Target, the copper chaperone CopZ from Bacilli: MISKYNLYGMTCAVCATTIEKKIHELDGVYFAKVNLTTEVLKLEYDEGVLSNHTVITAIQDIGYDAEIRKKTEIKVFGISGMNCSGCATKVRNALEAEPTVSVKIVDLARGTVTFDADSKLTLTFLNQLLKNTKYTVTRDISI

Starting design, a 64-residue minibinder: SPPYYSEEEFLRAWRRGRRLIRGDDDMADNFDELGEKYREAGPDERNRIAELVHHIAYGAANAA

The two are predicted to dock like this:
């Protein structure tokens, strides 16, 4: 099982090492790595032995805080109306007007957009964001 | 229906996409998971994963 956690209260590389050492002391941990730049713990573990609550509690016990990150996946959607050289920027801007949306790739030639997102990012949700534009999401390619 | 993709076409696209997204840790992790799912999948699911990987690999190269 792989899970990721947002970490709070980190100030330096020593903080990352301290958290990694604490997590490796827990039963059921196969791999733990803290990325100091993103402030994310990546954890591979036995979900039959170790719970998310135990992980968060262990981090809190050493003076930091943590919350589990939602599972995300790569999502690709077909989009119509991108027929100009400036369309990629317009599509990105229209979609990113919603602060929770981050566009990874806009492919003008293929007529697609790519996200790393959770289950809330749907064809219907994206079309709501594009409702006042000429652009329309026509297909969820990930399905 | 989506185009048919051979295993050779998948591997070429997968390697290209993985290289292009290497600086995005979350994308890279999820892309590696797609590669593992492809290995375990039956023919229809392999082709769906290959289509997805192609959009990423060649969309990243064509983004401007």

The site spanned several target strands and neighbouring loops. The binder's second helix laid Met27 and Phe31 against target Ile74, while its acidic residues paired with target Lys4, Lys42, Arg69 and Lys71. Its third helix covered target Val76, Thr112 and Ile141.

Every structure and every effect on binding described here was computed rather than measured. Each trial mutated the baseline, meaning the best design up to that point, and was compared with it.

## Trial 1

After Glu33 to Asp, His55 to Phe and Gly59 to Ala, the binder showed a predicted gain in affinity over the starting design. Ala59 rested on target Ile105 and Asp107, which glycine had only grazed. Phe55 kept target Thr112 and Ile141 but left Val76, and the shorter Asp33 lost the salt bridge to target Lys71. Added nonpolar surface and alanine's preference for helices may have outweighed those losses. All three mutations entered the baseline.

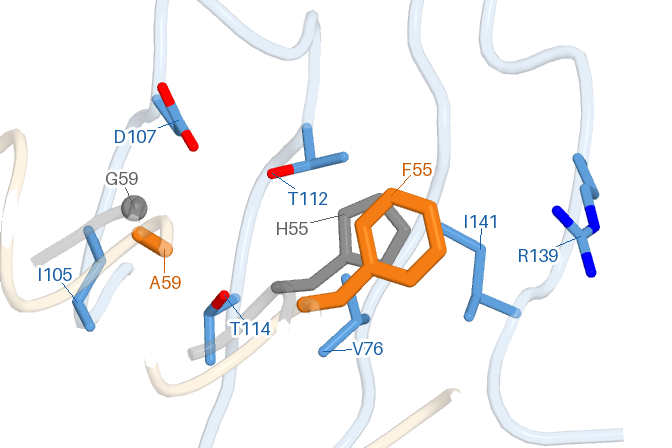
His55 to Phe and Gly59 to Ala near target Ile105, Asp107, Thr112 and Ile141, with old side chains gray, new ones orange and target residues blue. Dashes in these pictures mark polar contacts in a single prediction; only those that persist from model to model count as bonds in the text.

## Trial 2

Asp26 to Asn, Arg48 to His and Tyr58 to Phe together appeared inconsequential for predicted binding. Asn26 exchanged salt bridges with target Lys4 and Arg69 for hydrogen bonds to Arg69, Thr72 and Asp116, and removed a like charge beside Asp116. Phe58 spread onto target Asp107 and Ala109, while His48 lost target Ile143. Gains and losses may have cancelled, and the baseline stayed.

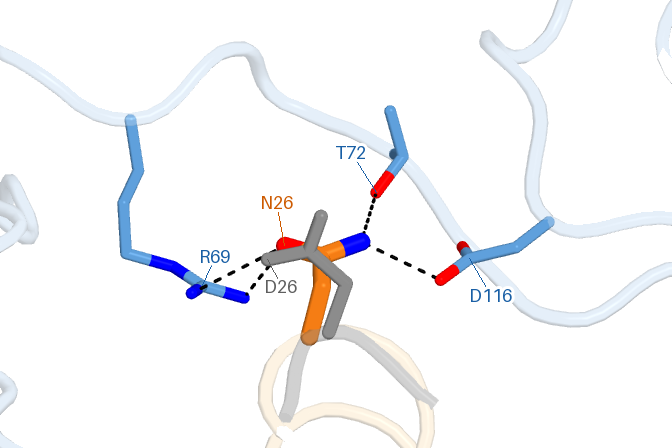
Asp26 to Asn near target Arg69, Thr72 and Asp116, with the old binder laid onto the new pose.

## Trial 3

With Phe31 to Thr and Leu52 to Met in place, the binder was predicted to fall far below the baseline. No reliable complex emerged. Phe31 had covered target Ile74, and Leu52 target Val76 and Ser142, so the pair plausibly disrupted the central hydrophobic patch.

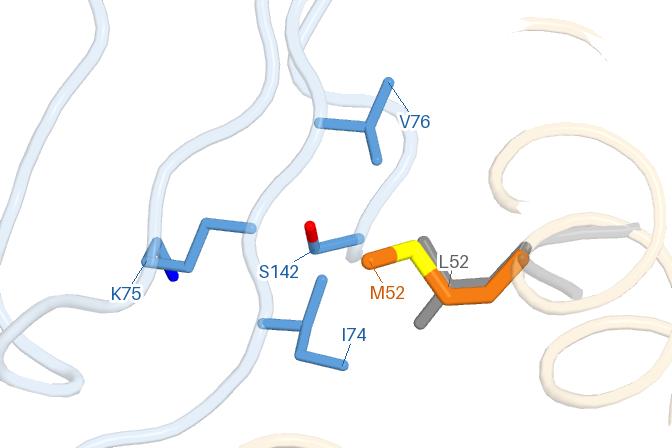
Leu52 to Met on the baseline pose, near target Val76 and Ser142.

## Trial 4

Asp26 to Lys with Asn30 to Tyr was expected to impair binding severely, and the binder's placement became uncertain. Lysine would face the positive charges of target Lys4 and Arg69. Tyrosine was probably too large to reproduce Asn30's hydrogen bonds to target Thr72 and Asp116.

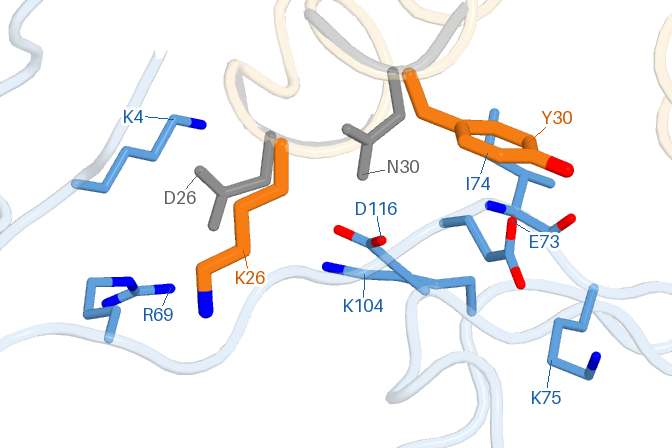
Asp26 to Lys and Asn30 to Tyr on the baseline pose, near target Lys4, Arg69 and Asp116.

## Trial 5

In models of the complex, the variant with Asp26 to Glu, Asp29 to Glu and Leu34 to Ala bound far less favorably than the baseline and found no dependable pose. Charge was conserved, so the longer acids may have been misaligned with target Lys4, Lys42 and Arg69. Alternatively, Leu34, which only brushed target Ile74, may have supported the binder's fold.

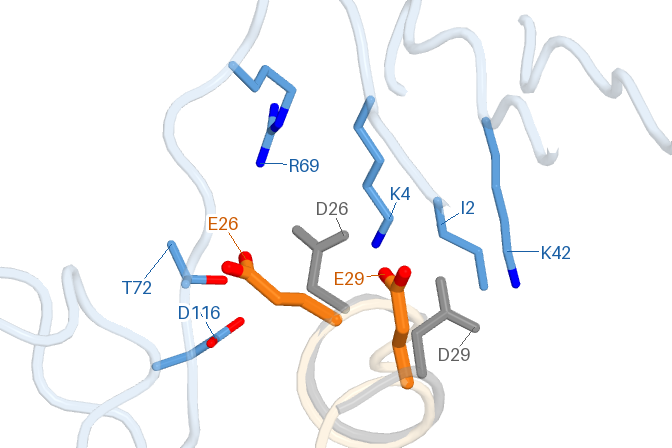
Asp26 to Glu and Asp29 to Glu on the baseline pose, near target Lys4, Lys42 and Arg69.

## Trial 6

After Arg48 to Tyr, Phe55 to Tyr and Ala59 to Pro, predicted affinity dropped sharply, leaving no trustworthy structure. Proline lacks the backbone hydrogen a helix needs and may have distorted the stretch facing target Ile105 and Asp107, although the tyrosines could also have contributed.

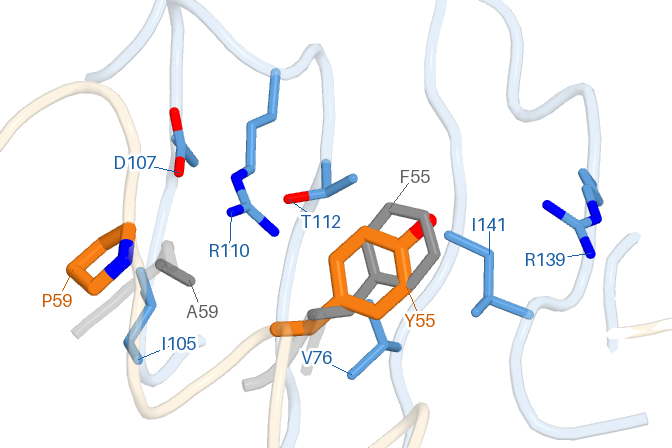
Phe55 to Tyr and Ala59 to Pro near target Ile105, Asp107, Thr112 and Ile141.

## Trial 7

Asp26 to Gln, Asn30 to Thr and Asn62 to Lys appeared highly detrimental to modelled binding. The new contacts could not be assigned. The mutations removed the charge paired with target Lys4 and Arg69, and probably disturbed the hydrogen bonds both asparagines had made, including Asn62's to target Asp107.

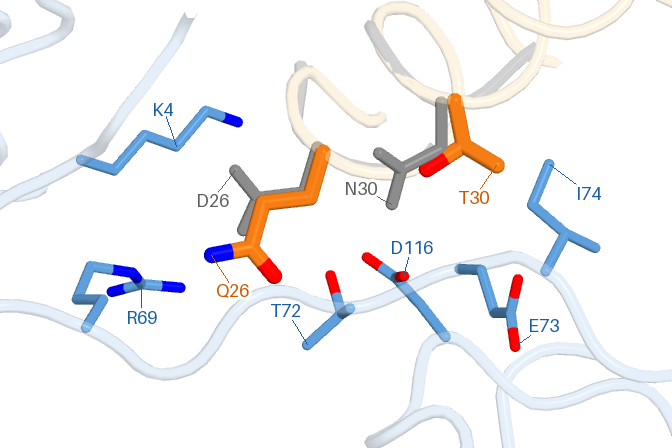
Asp26 to Gln and Asn30 to Thr on the baseline pose, near target Arg69, Thr72 and Asp116.

## Trial 8

With Leu52 to Tyr and Ala59 to Tyr, the binder was predicted to underperform the baseline by a wide margin. Tyr52 hydrogen-bonded to the backbone of target Ile74, and Tyr59 lay on target Ile105 and Thr114. However, the binder shifted, and its Asp24 and Met27 both lost target Lys104. The larger rings seemed to gain contacts by displacing the rest of the interface.

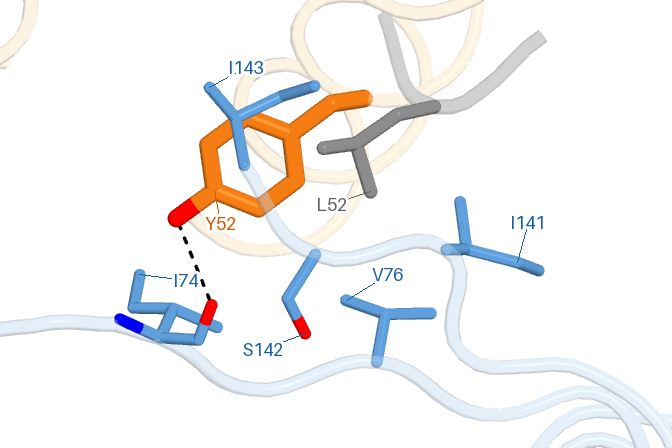
Leu52 to Tyr near target Ile74, Val76, Ser142 and Ile143.

## Trial 9

Asp29 to Lys with Leu34 to Phe greatly impaired computed binding and gave no convincing pose. Asp29 had bridged target Lys4 and Lys42, so reversing its charge likely turned attraction into repulsion. The effect of Phe34 could not be separated.

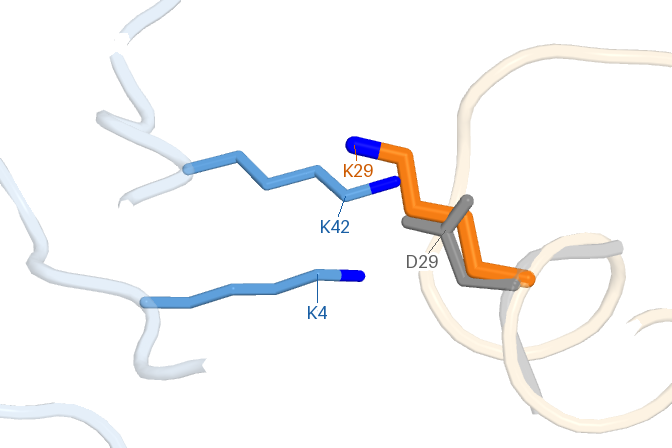
Asp29 to Lys on the baseline pose, near target Lys4 and Lys42.

## Trial 10

Modelled with the target, the variant carrying Asp24 to Met and Phe31 to Ile bound much less favorably and could not be placed reliably. Methionine could not keep the salt bridge to target Lys104, and branched isoleucine may have been a poor substitute for the ring on target Ile74.

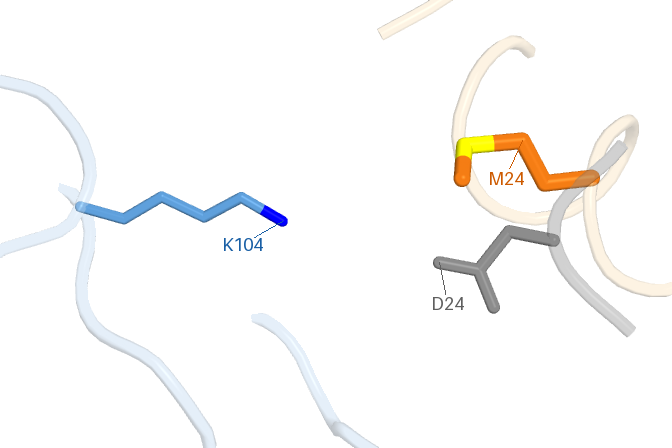
Asp24 to Met near target Lys104.

## Trial 11

After Met27 to Phe and Ala63 to Tyr, predicted affinity was about level with the baseline. Phe27 kept methionine's partners and added target Ile105 and Thr114, while Tyr63 lay against target Lys104 and Ile105. This edge seemed to have room for rings, but the extra contact brought no clear benefit, and neither mutation was kept.

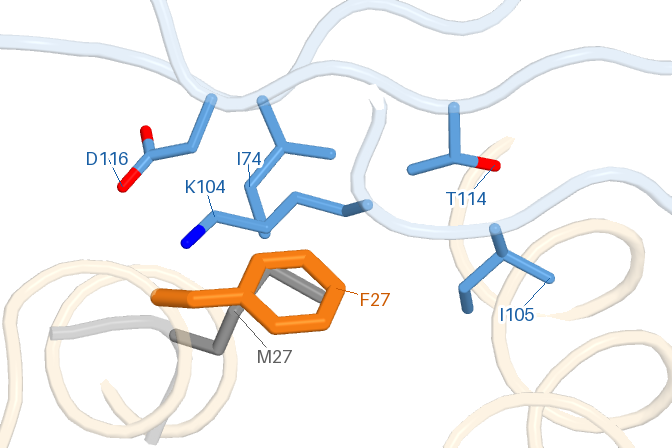
Met27 to Phe near target Ile74, Lys104, Ile105, Thr114 and Asp116.

## Trial 12

Phe31 to Met, Arg48 to Val and Tyr58 to Arg appeared very damaging to predicted binding, with no well-defined complex. Arg58 would put a positive charge beside target Arg110, where tyrosine had rested. Losing Phe31's ring on target Ile74, or Arg48's reach to target Ile143, may also have mattered.

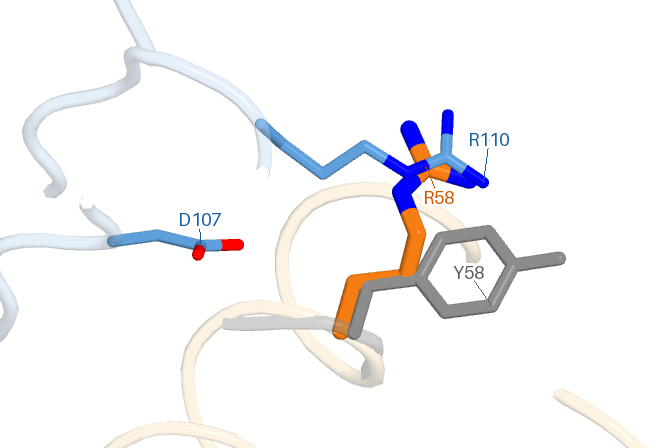
Tyr58 to Arg on the baseline pose, near target Asp107 and Arg110.

## Trial 13

With Glu51 to Met, Leu52 to Tyr and Phe55 to Leu in place, the binder trailed the baseline badly in the predictions, and its pose was unresolved. Met51 could not form the salt bridge to target Arg139, and the other mutations probably altered the fit over target Val76 and Ile141. Tyr52 had also accompanied the loss in trial 8.

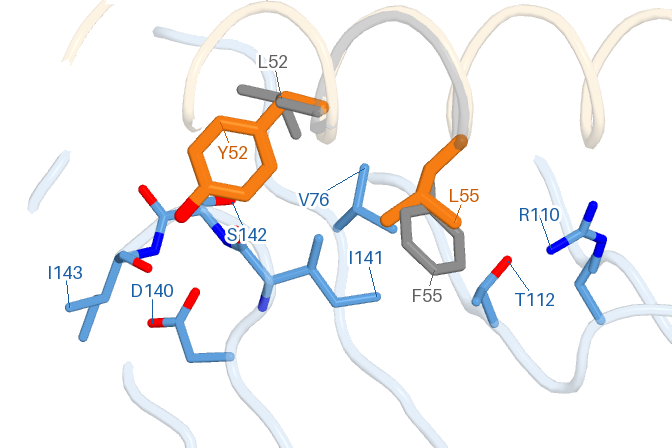
Leu52 to Tyr and Phe55 to Leu on the baseline pose, near target Val76, Thr112 and Ile141.

## Trial 14

Asp26 to Asn with Leu34 to Ala was expected to weaken binding greatly. Asn26 hydrogen-bonded to target Thr72 and Asp116, but binder Asn30 lost its bonds to those residues, and binder Asp29 lost target Lys42. Because Asn26 had been tolerated in trial 2, Ala34 was the likelier cause, perhaps through poorer packing within the binder, though it was never tested alone.

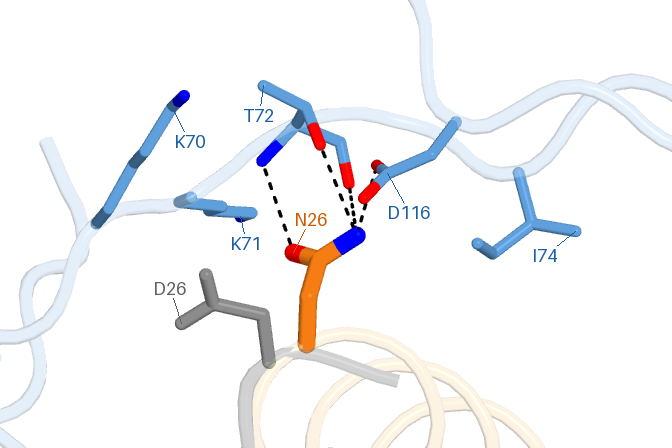
Asp26 to Asn near target Thr72 and Asp116, with the old binder laid onto the new pose.

## Trial 15

In the modelled complex, the variant with Phe31 to Glu, Leu52 to Met and Ala59 to Gly bound far less favorably, without a credible pose. Glutamate would press a charge against hydrophobic target Ile74, methionine might fit target Val76 less well, and glycine removed the methyl group that had met target Ile105.

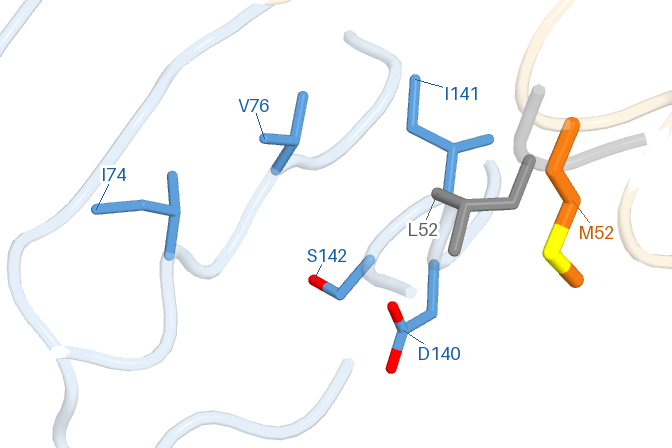
Leu52 to Met near target Ile74, Val76 and Ser142.

## Trial 16

After Asp33 to Glu and Tyr58 to Asp, the binder gained predicted affinity over the baseline. Restoring Glu33 recovered the salt bridge to target Lys71, and Asp58 formed one with target Arg110, which tyrosine had only leaned on. Binder Phe55 also reached Arg110, and the backbone of binder Ala59 hydrogen-bonded to target Asp107. Better charge pairing at either position could explain the gain, and both mutations were kept.

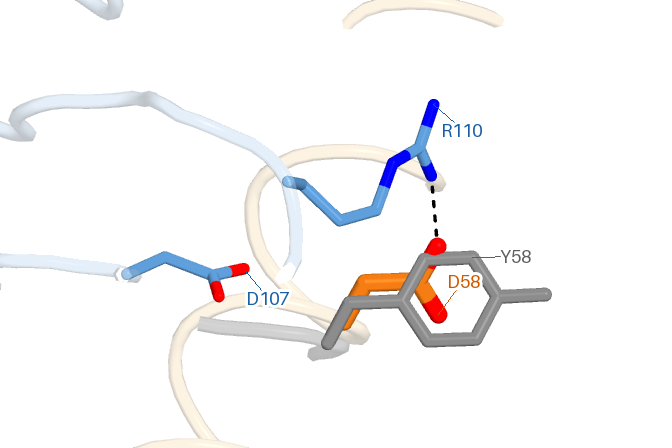
Tyr58 to Asp near target Asp107 and Arg110.

## Trial 17

Leu11 to Met and Trp14 to Phe appeared to make little difference to predicted binding. Both positions lay in the first helix, with no lasting target contact before or after, which likely explained the result. The baseline was retained.

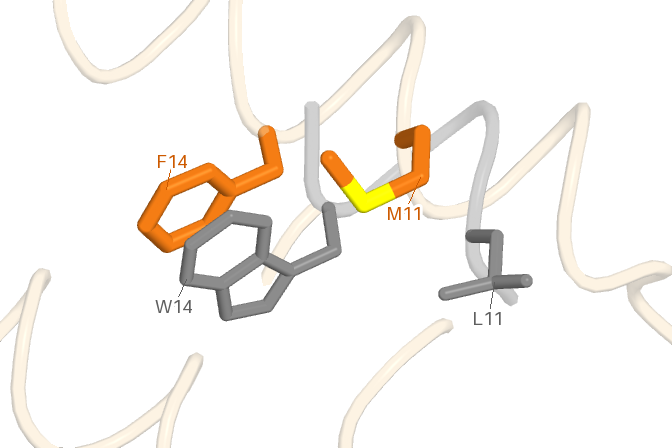
Leu11 to Met and Trp14 to Phe, with no target residue close enough to draw.

## Final design

The best design came from trial 16: SPPYYSEEEFLRAWRRGRRLIRGDDDMADNFDELGEKYREAGPDERNRIAELVHFIADAAANAA

It differed from the start by His55 to Phe, Tyr58 to Asp and Gly59 to Ala. It was predicted to bind far better than the start, with a confidently modelled interface.

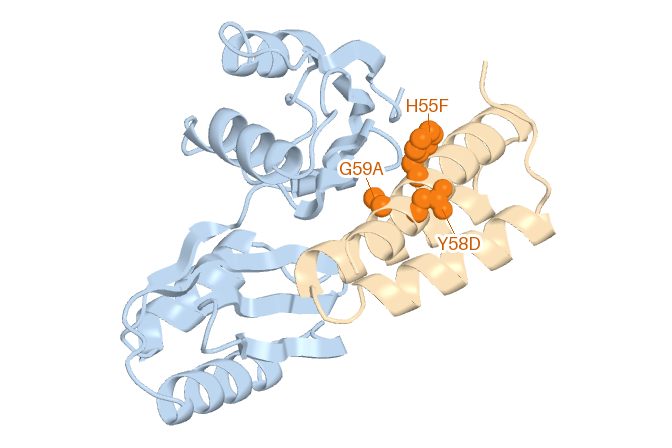
The final complex, with the target pale blue, the binder pale orange, and binder Phe55, Asp58 and Ala59 as orange spheres.

## What the predictions favored

Mutations always came in groups, so preferences at single positions remained inferences. The predictions favored a hydrophobic center, with binder Met27, Phe31 and Ile56 on target Ile74, Leu52 on target Val76, Phe55 on target Thr112 and Ile141, and a small Ala59 against target Ile105.

Around it, they favored acids facing the target's basic residues: binder Asp24 with Lys104, Asp26 with Lys4 and Arg69, Asp29 with Lys4 and Lys42, Glu33 with Lys71, Glu51 with Arg139, and Asp58 with Arg110. Binder Asn30 supplied hydrogen bonds to target Thr72 and Asp116, and binder Asn62 to target Asp107.

The predictions disfavored variants that put a positive charge at binder position 26, 29 or 58, replaced Asn30, Phe31, Leu34 or Leu52, or placed proline or tyrosine at 59. Matching charges while preserving the central fit fared better than adding bulk.